# Editing a minibinder against a four-helix bundle protein

The target is a four-helix bundle protein from unclassified Acidobacteriota, possibly one domain of it.

Target sequence: MTQTGSFRDLKVWQQAMGLVDDVYRATSHFPADERFGLTAQIRRAAVSIPSNIGEGRRRKRQRAYVHYLDIALGSQGEVEVQLEVALRLGFLSQQDYERLADRTAEVGKMLNGLIESMQPYDN

Starting binder sequence: MINNLNLTPKEQEALEYLEDEDPYSAGFIRKVEKEGVKKVSERAPDIKGFKLDDYAEDEEIQELIKKMPEVKELFEKLEKVIKNI

Backbone model:
Amino acid sequence: MTQTGSFRDLKVWQQAMGLVDDVYRATSHFPADERFGLTAQIRRAAVSIPSNIGEGRRRKRQRAYVHYLDIALGSQGEVEVQLEVALRLGFLSQQDYERLADRTAEVGKMLNGLIESMQPYDN
Amino acid sequence: MINNLNLTPKEQEALEYLEDEDPYSAGFIRKVEKEGVKKVSERAPDIKGFKLDDYAEDEEIQELIKKMPEVKELFEKLEKVIKNI
């Protein structure tokens, strides 16, 4: 195998990194009062996604890999909620919300598919 | 359902032993066997990142391979099928 051990080749990691970029750009225009509030929270959740994908990829066992992917999926769910909060509070335009929500959902779909492919098989 | 792995009877037995030690890897193999690697890869494109080398220094898997060498052949067959997606 010519590319062993690298999480950078995972499509879901690449998409998650792109989502992080978009979250940081979108939240740079949030009210200053949110600097330690919603802005910090959503940025932390967004960064956690590719961080946990990378951590899981470095594990040897599929069980450990799935564990970290599930944590990443939880963080993806936090971003989904926080984007909707931002929309409802008027911090995001409808257009920016839809673009970010679509990217976030795509990451979630990819995580779900990967996790499901590696679950123990039930009879 | 097309079985892309085409497991031999010995490999089927090895999968049962693997399931006891690593049910997640065994579950993955069973899904590929049942659904075919193409269908699994459509919803989980990152399965192409599976690699046999992850187990090379895993003591429990290496002990299982000593008891039943077909476990290694099972992983090698899986890796080959995934590589050819």
């Amino acid at each position: 195998m010519t590319q062993t051990g690298s999480f950078r080749d995972l499509k879901v990691w690449q998409q998650a990194m792109g989502l992080v970029d978009d979250v940081y750009r979108a939240t740079s225009h949030f009210p200053a009062d949110e600097r330690f509030g919603l802005t910090a929270q959503i940025r932390r959740a967004a960064v956690s996604i590719p961080s946990n994908i990378g951590e899981g990829r470095r594990r040897k066992r599929q069980r450990a890999y799935v564990h970290y992917l599930d944590i990443a999926l939880g963080s993806q769910g936090e971003v989904e909620v926080q984007l909707e909060v931002a929309l409802r509070l008027g911090f995001l335009s409808q257009q920016d919300y839809e673009r970010l929500a679509d990217r976030t959902a795509e990451v979630g779909k990819m995580l779900n598919g990967l996790i499901e492919s590696m679950q123990p098989y039930d009879n | 359902m097309i079985n892309n792995l085409n497991l031999t009877p010995k490999e089927q037995e090895a999968l049962e032993y693997l399931e006891d030690e690593d049910p997640y890897s065994a579950g993955f193999i069973r899904k590929v066997e049942k659904e075919g690697v193409k269908k699994v890869s459509e919803r989980a494109p990152d399965i192409k990142g599976f690699k046999l080398d992850d187990y090379a220094e895993d003591e429990e898997i290496q002990e299982l391979i000593k008891k039943m060498p077909e476990v290694k052949e099972l992983f090698e067959k899986l890796e080959k099928v995934i590589k050819n997606i």

All structures and binding effects here are computed, not measured, so experiments might show something different.

## 1. Gly49Glu

Q: Say we engineer Gly49Glu into the binder's fourth helix. Gain, loss, or no real change in binding?

A: A predicted gain, and this design becomes the baseline. The backbone hydrogen bond to target Arg57 remains, and the new side chain rests against target Asp9 and Leu10. Binder Arg43 also gains a salt bridge to target Glu116. These additions apparently outweigh placing a negative charge near Asp9.

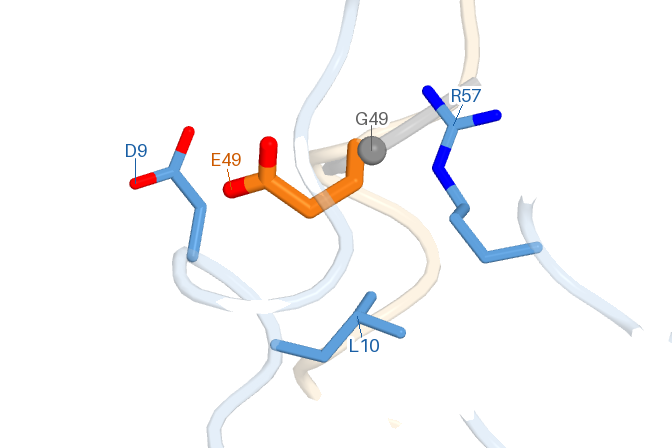
Gly49Glu beside target Asp9, Leu10 and Arg57, with the old residue gray, the new one orange and the target's residues blue. Here and below, any dashes link polar atoms that lie close in one sampled model; the text counts only contacts that most of the models share.

## 2. Arg43Asn

Q: Does Arg43Asn, in helix 3, bring stronger binding than the baseline's?

A: No, predicted binding weakens sharply. Asparagine is short and neutral, so it cannot reproduce arginine's salt bridge to target Glu116. That may be the cause, but the variant's placement is too uncertain to tell.

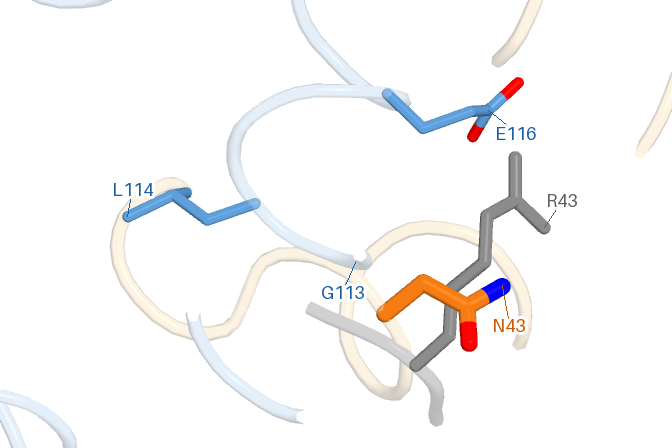
Arg43Asn laid onto the earlier design's pose, near target Gly113, Leu114 and Glu116.

## 3. Asp46Leu

Q: Were the binder to carry Asp46Leu in helix 4, how would it fare?

A: Likely far worse than the baseline. Aspartate nestles against target Leu10, Lys11 and Leu114 and hydrogen-bonds to the backbone of Lys11 and Val12. Leucine's side chain cannot make those bonds. The binder docks differently, with Leu46 against target Gly37, Leu38 and Gln41.

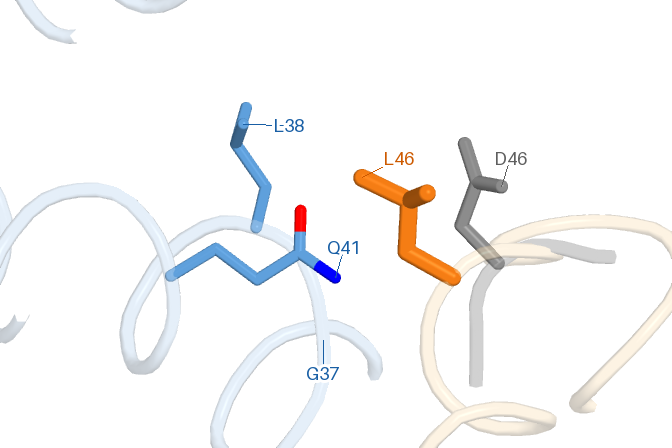
Asp46Leu with the old binder laid onto the new pose, near target Gly37, Leu38 and Gln41.

## 4. Lys31Arg

Q: Is binding increased, decreased or unchanged by Lys31Arg, in helix 2?

A: Increased, by prediction, and the edit joins the baseline. Lysine hydrogen-bonds to the backbone of target Glu116 and Gln119. Arginine adds the backbone of Ser117 and still lies against Tyr121. Its broad guanidinium group probably suits this cluster of carbonyls.

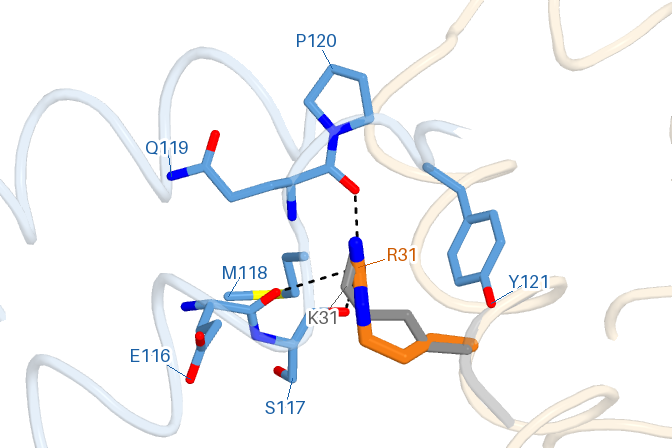
Lys31Arg beside target residues Glu116 through Tyr121.

## 5. Phe50Leu

Q: Say we put Phe50Leu into the loop after helix 4. Gain, loss, or no real change?

A: No real change is predicted, so the baseline stands. Phenylalanine only grazes target Gln62, whereas leucine settles against target Tyr65 and Met118. Binder Asp54, however, loses its salt bridge to target Arg57, and the various shifts may cancel.

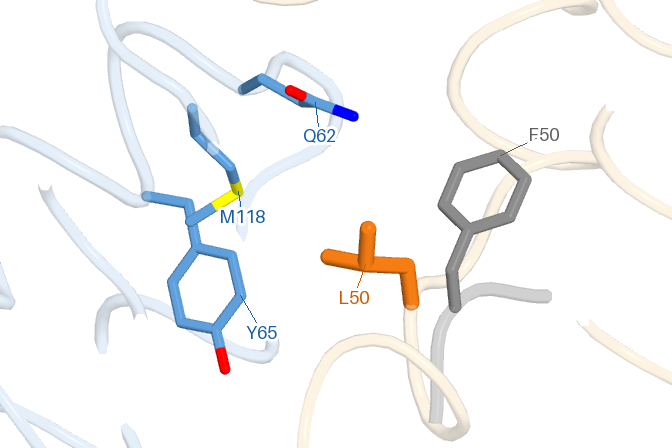
Phe50Leu near target Gln62, Tyr65 and Met118.

## 6. Asp46Gln

Q: Does Asp46Gln strengthen binding relative to the baseline?

A: No, modelled binding is much weaker, and the binder cannot be placed reliably. Glutamine can hydrogen-bond, but it is longer than aspartate and uncharged. Together with the leucine result, this suggests that the backbone of target Lys11 and Val12 prefers a compact carboxylate.

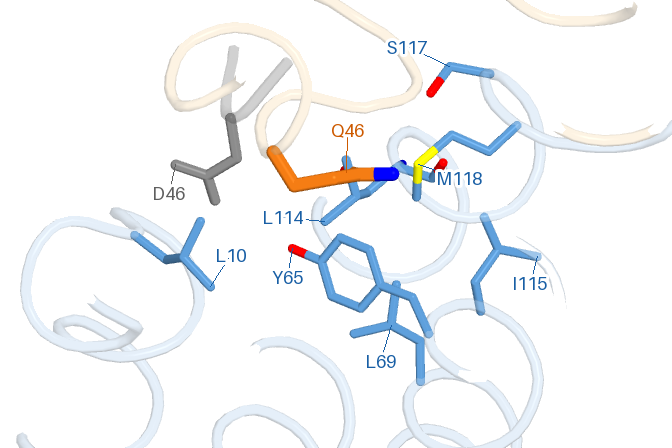
Asp46Gln laid onto the earlier design's pose, with target residues including Leu10, Tyr65, Leu114 and Met118.

## 7. Ile61Gln

Q: With Ile61Gln in helix 6, how would the binder fare?

A: Likely on par with the baseline, which stays. Isoleucine leans on target Arg61, while the polar glutamine merely brushes it. New contacts, from binder Glu60 to Arg61 and binder Ala44 to target Leu114, may compensate.

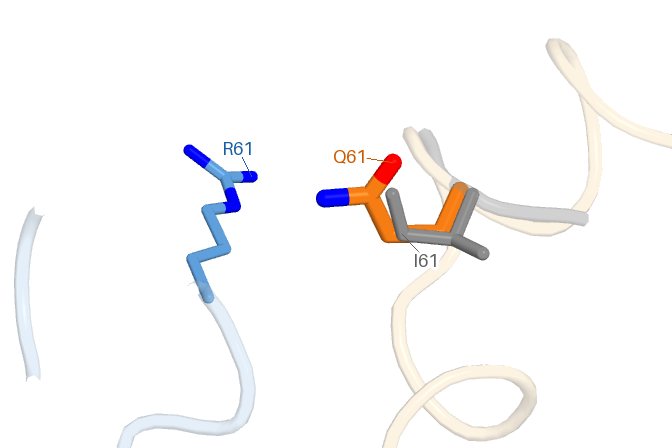
Ile61Gln beside target Arg61.

## 8. Ser25Leu

Q: How would you classify binding after Ser25Leu, in helix 2: increased, decreased or unchanged?

A: Increased in the model, and the edit is carried forward. Serine hardly reaches target Gln62, but with leucine a backbone hydrogen bond forms. Binder Glu21 also gains a salt bridge to target Arg61, as binder Glu60 loses one. Leucine favors helices and may help indirectly, by settling this one into place.

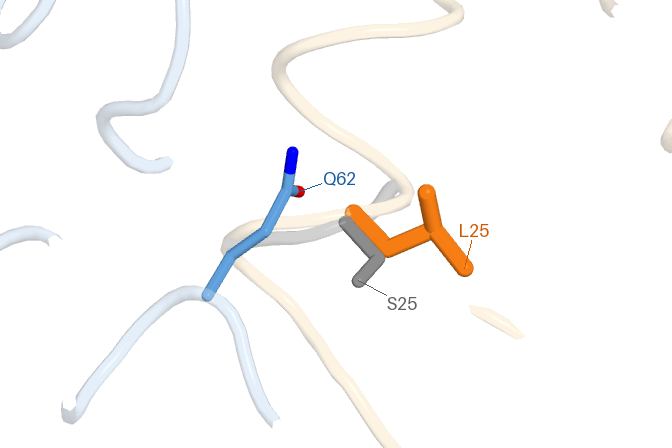
Ser25Leu beside target Gln62.

## 9. Lys34Phe

Q: Say we introduce Lys34Phe in helix 2. Gain, loss, or no real change?

A: No real change is expected, and the edit is not kept. Lysine lies along target Tyr121, whereas phenylalanine only skims it. Two aromatic rings need not stack, and this contact seems to contribute little.

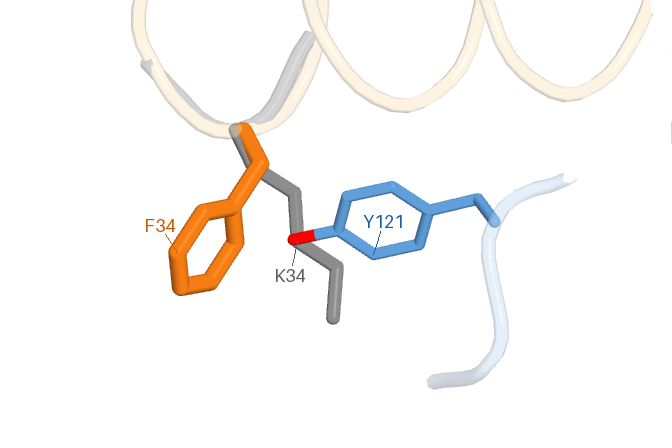
Lys34Phe beside target Tyr121.

## 10. Ile61Gln

Q: Does Ile61Gln bring stronger binding now that the baseline carries Leu25?

A: No, predicted binding weakens. Both side chains only brush target Arg61, so the local contact explains little. Elsewhere, binder Glu60 gains a salt bridge to Arg61, but two are lost: binder Glu21 to Arg61 and binder Arg31 to target Glu116. An edit's effect can depend on its background.

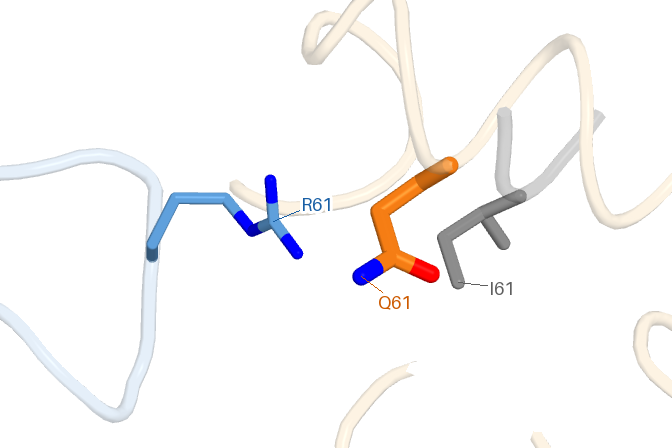
Ile61Gln and target Arg61.

## 11. Glu21Tyr

Q: Were helix 1 to carry Glu21Tyr, how would the binder compare with the baseline?

A: Likely worse. Tyrosine touches and hydrogen-bonds to target Arg61, but cannot replace glutamate's salt bridge to it. Binder Asp22 and Arg31 lose their salt bridges too. Charge pairing seems to matter more here than added bulk.

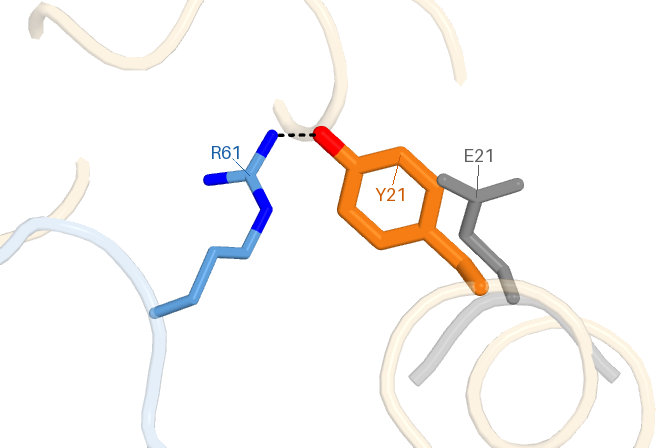
Glu21Tyr beside target Arg61.

## 12. Asp58Thr

Q: Is binding increased, decreased or unchanged by Asp58Thr, in the loop after helix 5?

A: Decreased, according to the model. Aspartate forms a salt bridge with target Arg61, while neutral threonine rests against target Lys60 instead. The bridges from binder Asp22 and Arg31 disappear again. This basic target loop probably favors acidic partners.

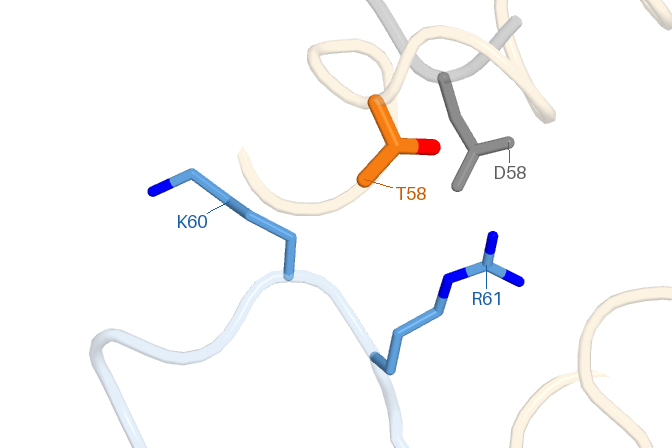
Asp58Thr near target Lys60 and Arg61.

## 13. Glu49Asp

Q: Say we shorten a side chain with Glu49Asp. Gain, loss, or no real change?

A: No real change is predicted, so Glu49 stays. Aspartate keeps the contact with target Leu10, avoids the like charge of Asp9, and trades the backbone hydrogen bond to Arg57 for a salt bridge. The contacts look tidier, yet either acid appears to serve.

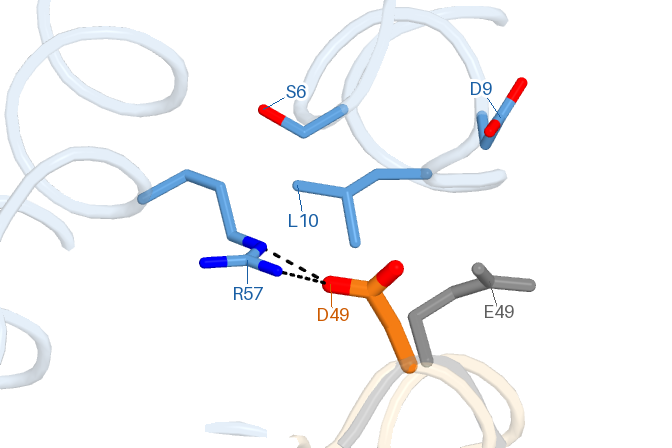
Glu49Asp near target Ser6, Asp9, Leu10 and Arg57.

## 14. Leu25Tyr

Q: Does Leu25Tyr bind more strongly than the baseline?

A: No, computed binding weakens. Tyrosine presses against target Gln62, but the backbone hydrogen bond is gone, as is the salt bridge from binder Asp22 to target Arg61. The ring may be too bulky for the arrangement that leucine allows.

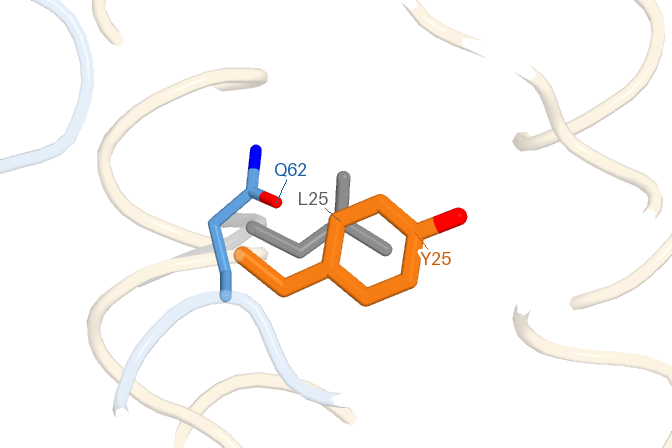
Leu25Tyr beside target Gln62.

## 15. Tyr24Phe

Q: How would the binder fare with Tyr24Phe in helix 2?

A: Likely level with the baseline, so tyrosine remains. Both rings sit against target Gln62, Arg63, Val66, Gln119 and Pro120. The ring evidently does the work, and the hydroxyl seems dispensable.

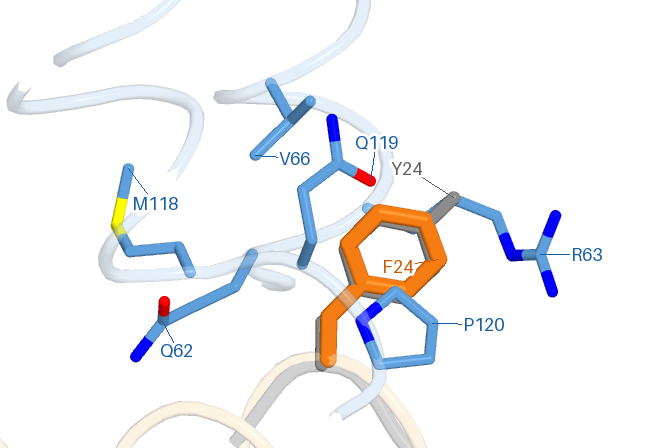
Tyr24Phe among target Gln62, Arg63, Val66, Met118, Gln119 and Pro120.

## 16. Asp53Glu

Q: Does Asp53Glu, in helix 5, leave binding increased, decreased or unchanged?

A: Decreased, by prediction. Neither acid makes a lasting contact with the target, and binder Lys51 actually moves clear of the like-charged target Arg57. The contacts do not explain this loss.

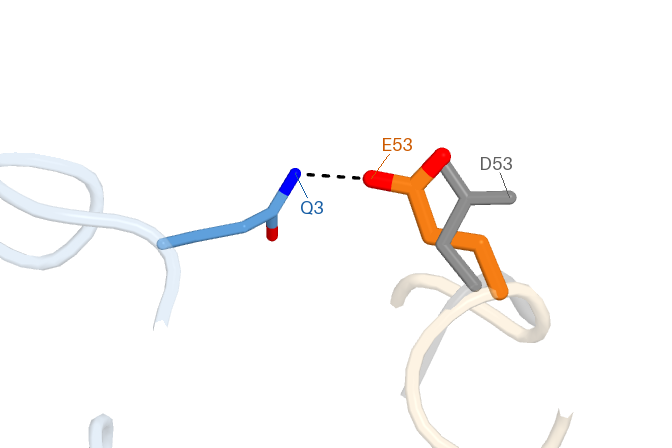
Asp53Glu, shown with target Gln3.

## 17. Phe28Tyr

Q: Say we add a hydroxyl to helix 2 with Phe28Tyr. Gain, loss, or no real change?

A: A large predicted loss. Phenylalanine lightly touches target Gln62, Ser117, Met118 and Gln119, and tyrosine touches all but Met118. So small a shift hardly accounts for the drop, though the hydroxyl may lack room or a bonding partner.

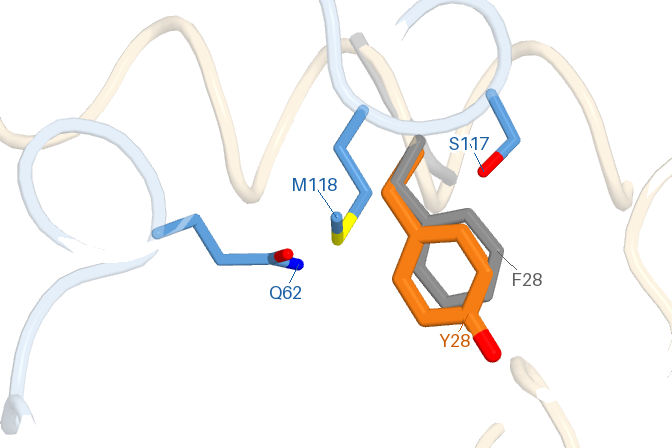
Phe28Tyr near target Gln62, Ser117 and Met118.

## What this target wants

The best design carries Ser25Leu+Lys31Arg+Gly49Glu. It is predicted to bind far better than the starting binder, through a confidently modelled interface.

Final binder sequence: MINNLNLTPKEQEALEYLEDEDPYLAGFIRRVEKEGVKKVSERAPDIKEFKLDDYAEDEEIQELIKKMPEVKELFEKLEKVIKNI

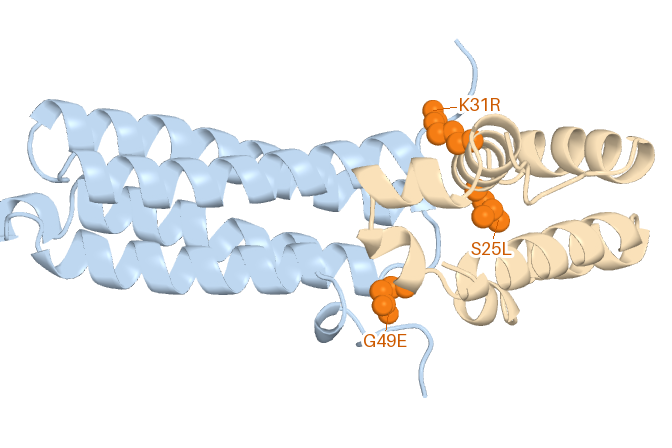
The whole final complex, with the target pale blue, the binder pale orange and the side chains that differ from the start as orange spheres.

The predictions favor complementary charges and hydrogen bonds to the target's backbone. Binder Asp46 engages the backbone of target Lys11 and Val12, with either acid suitable at nearby binder position 49. Binder Arg31 and Arg43 pair with target Glu116, and Arg31 also bonds to the backbone there. Binder Glu21, Asp22 and Asp58 surround target Arg61.

In helix 2, the predictions favor an aromatic ring at 24, leucine over serine or tyrosine at 25, and phenylalanine over tyrosine at 28. Binder positions 34 and 50 tolerate the swaps tried.

They argue most strongly against replacing binder Arg43 or Asp46, or adding a hydroxyl at 28. They also discourage removing the charges at 21 and 58, lengthening Asp53, or putting glutamine at binder position 61 once Leu25 is present.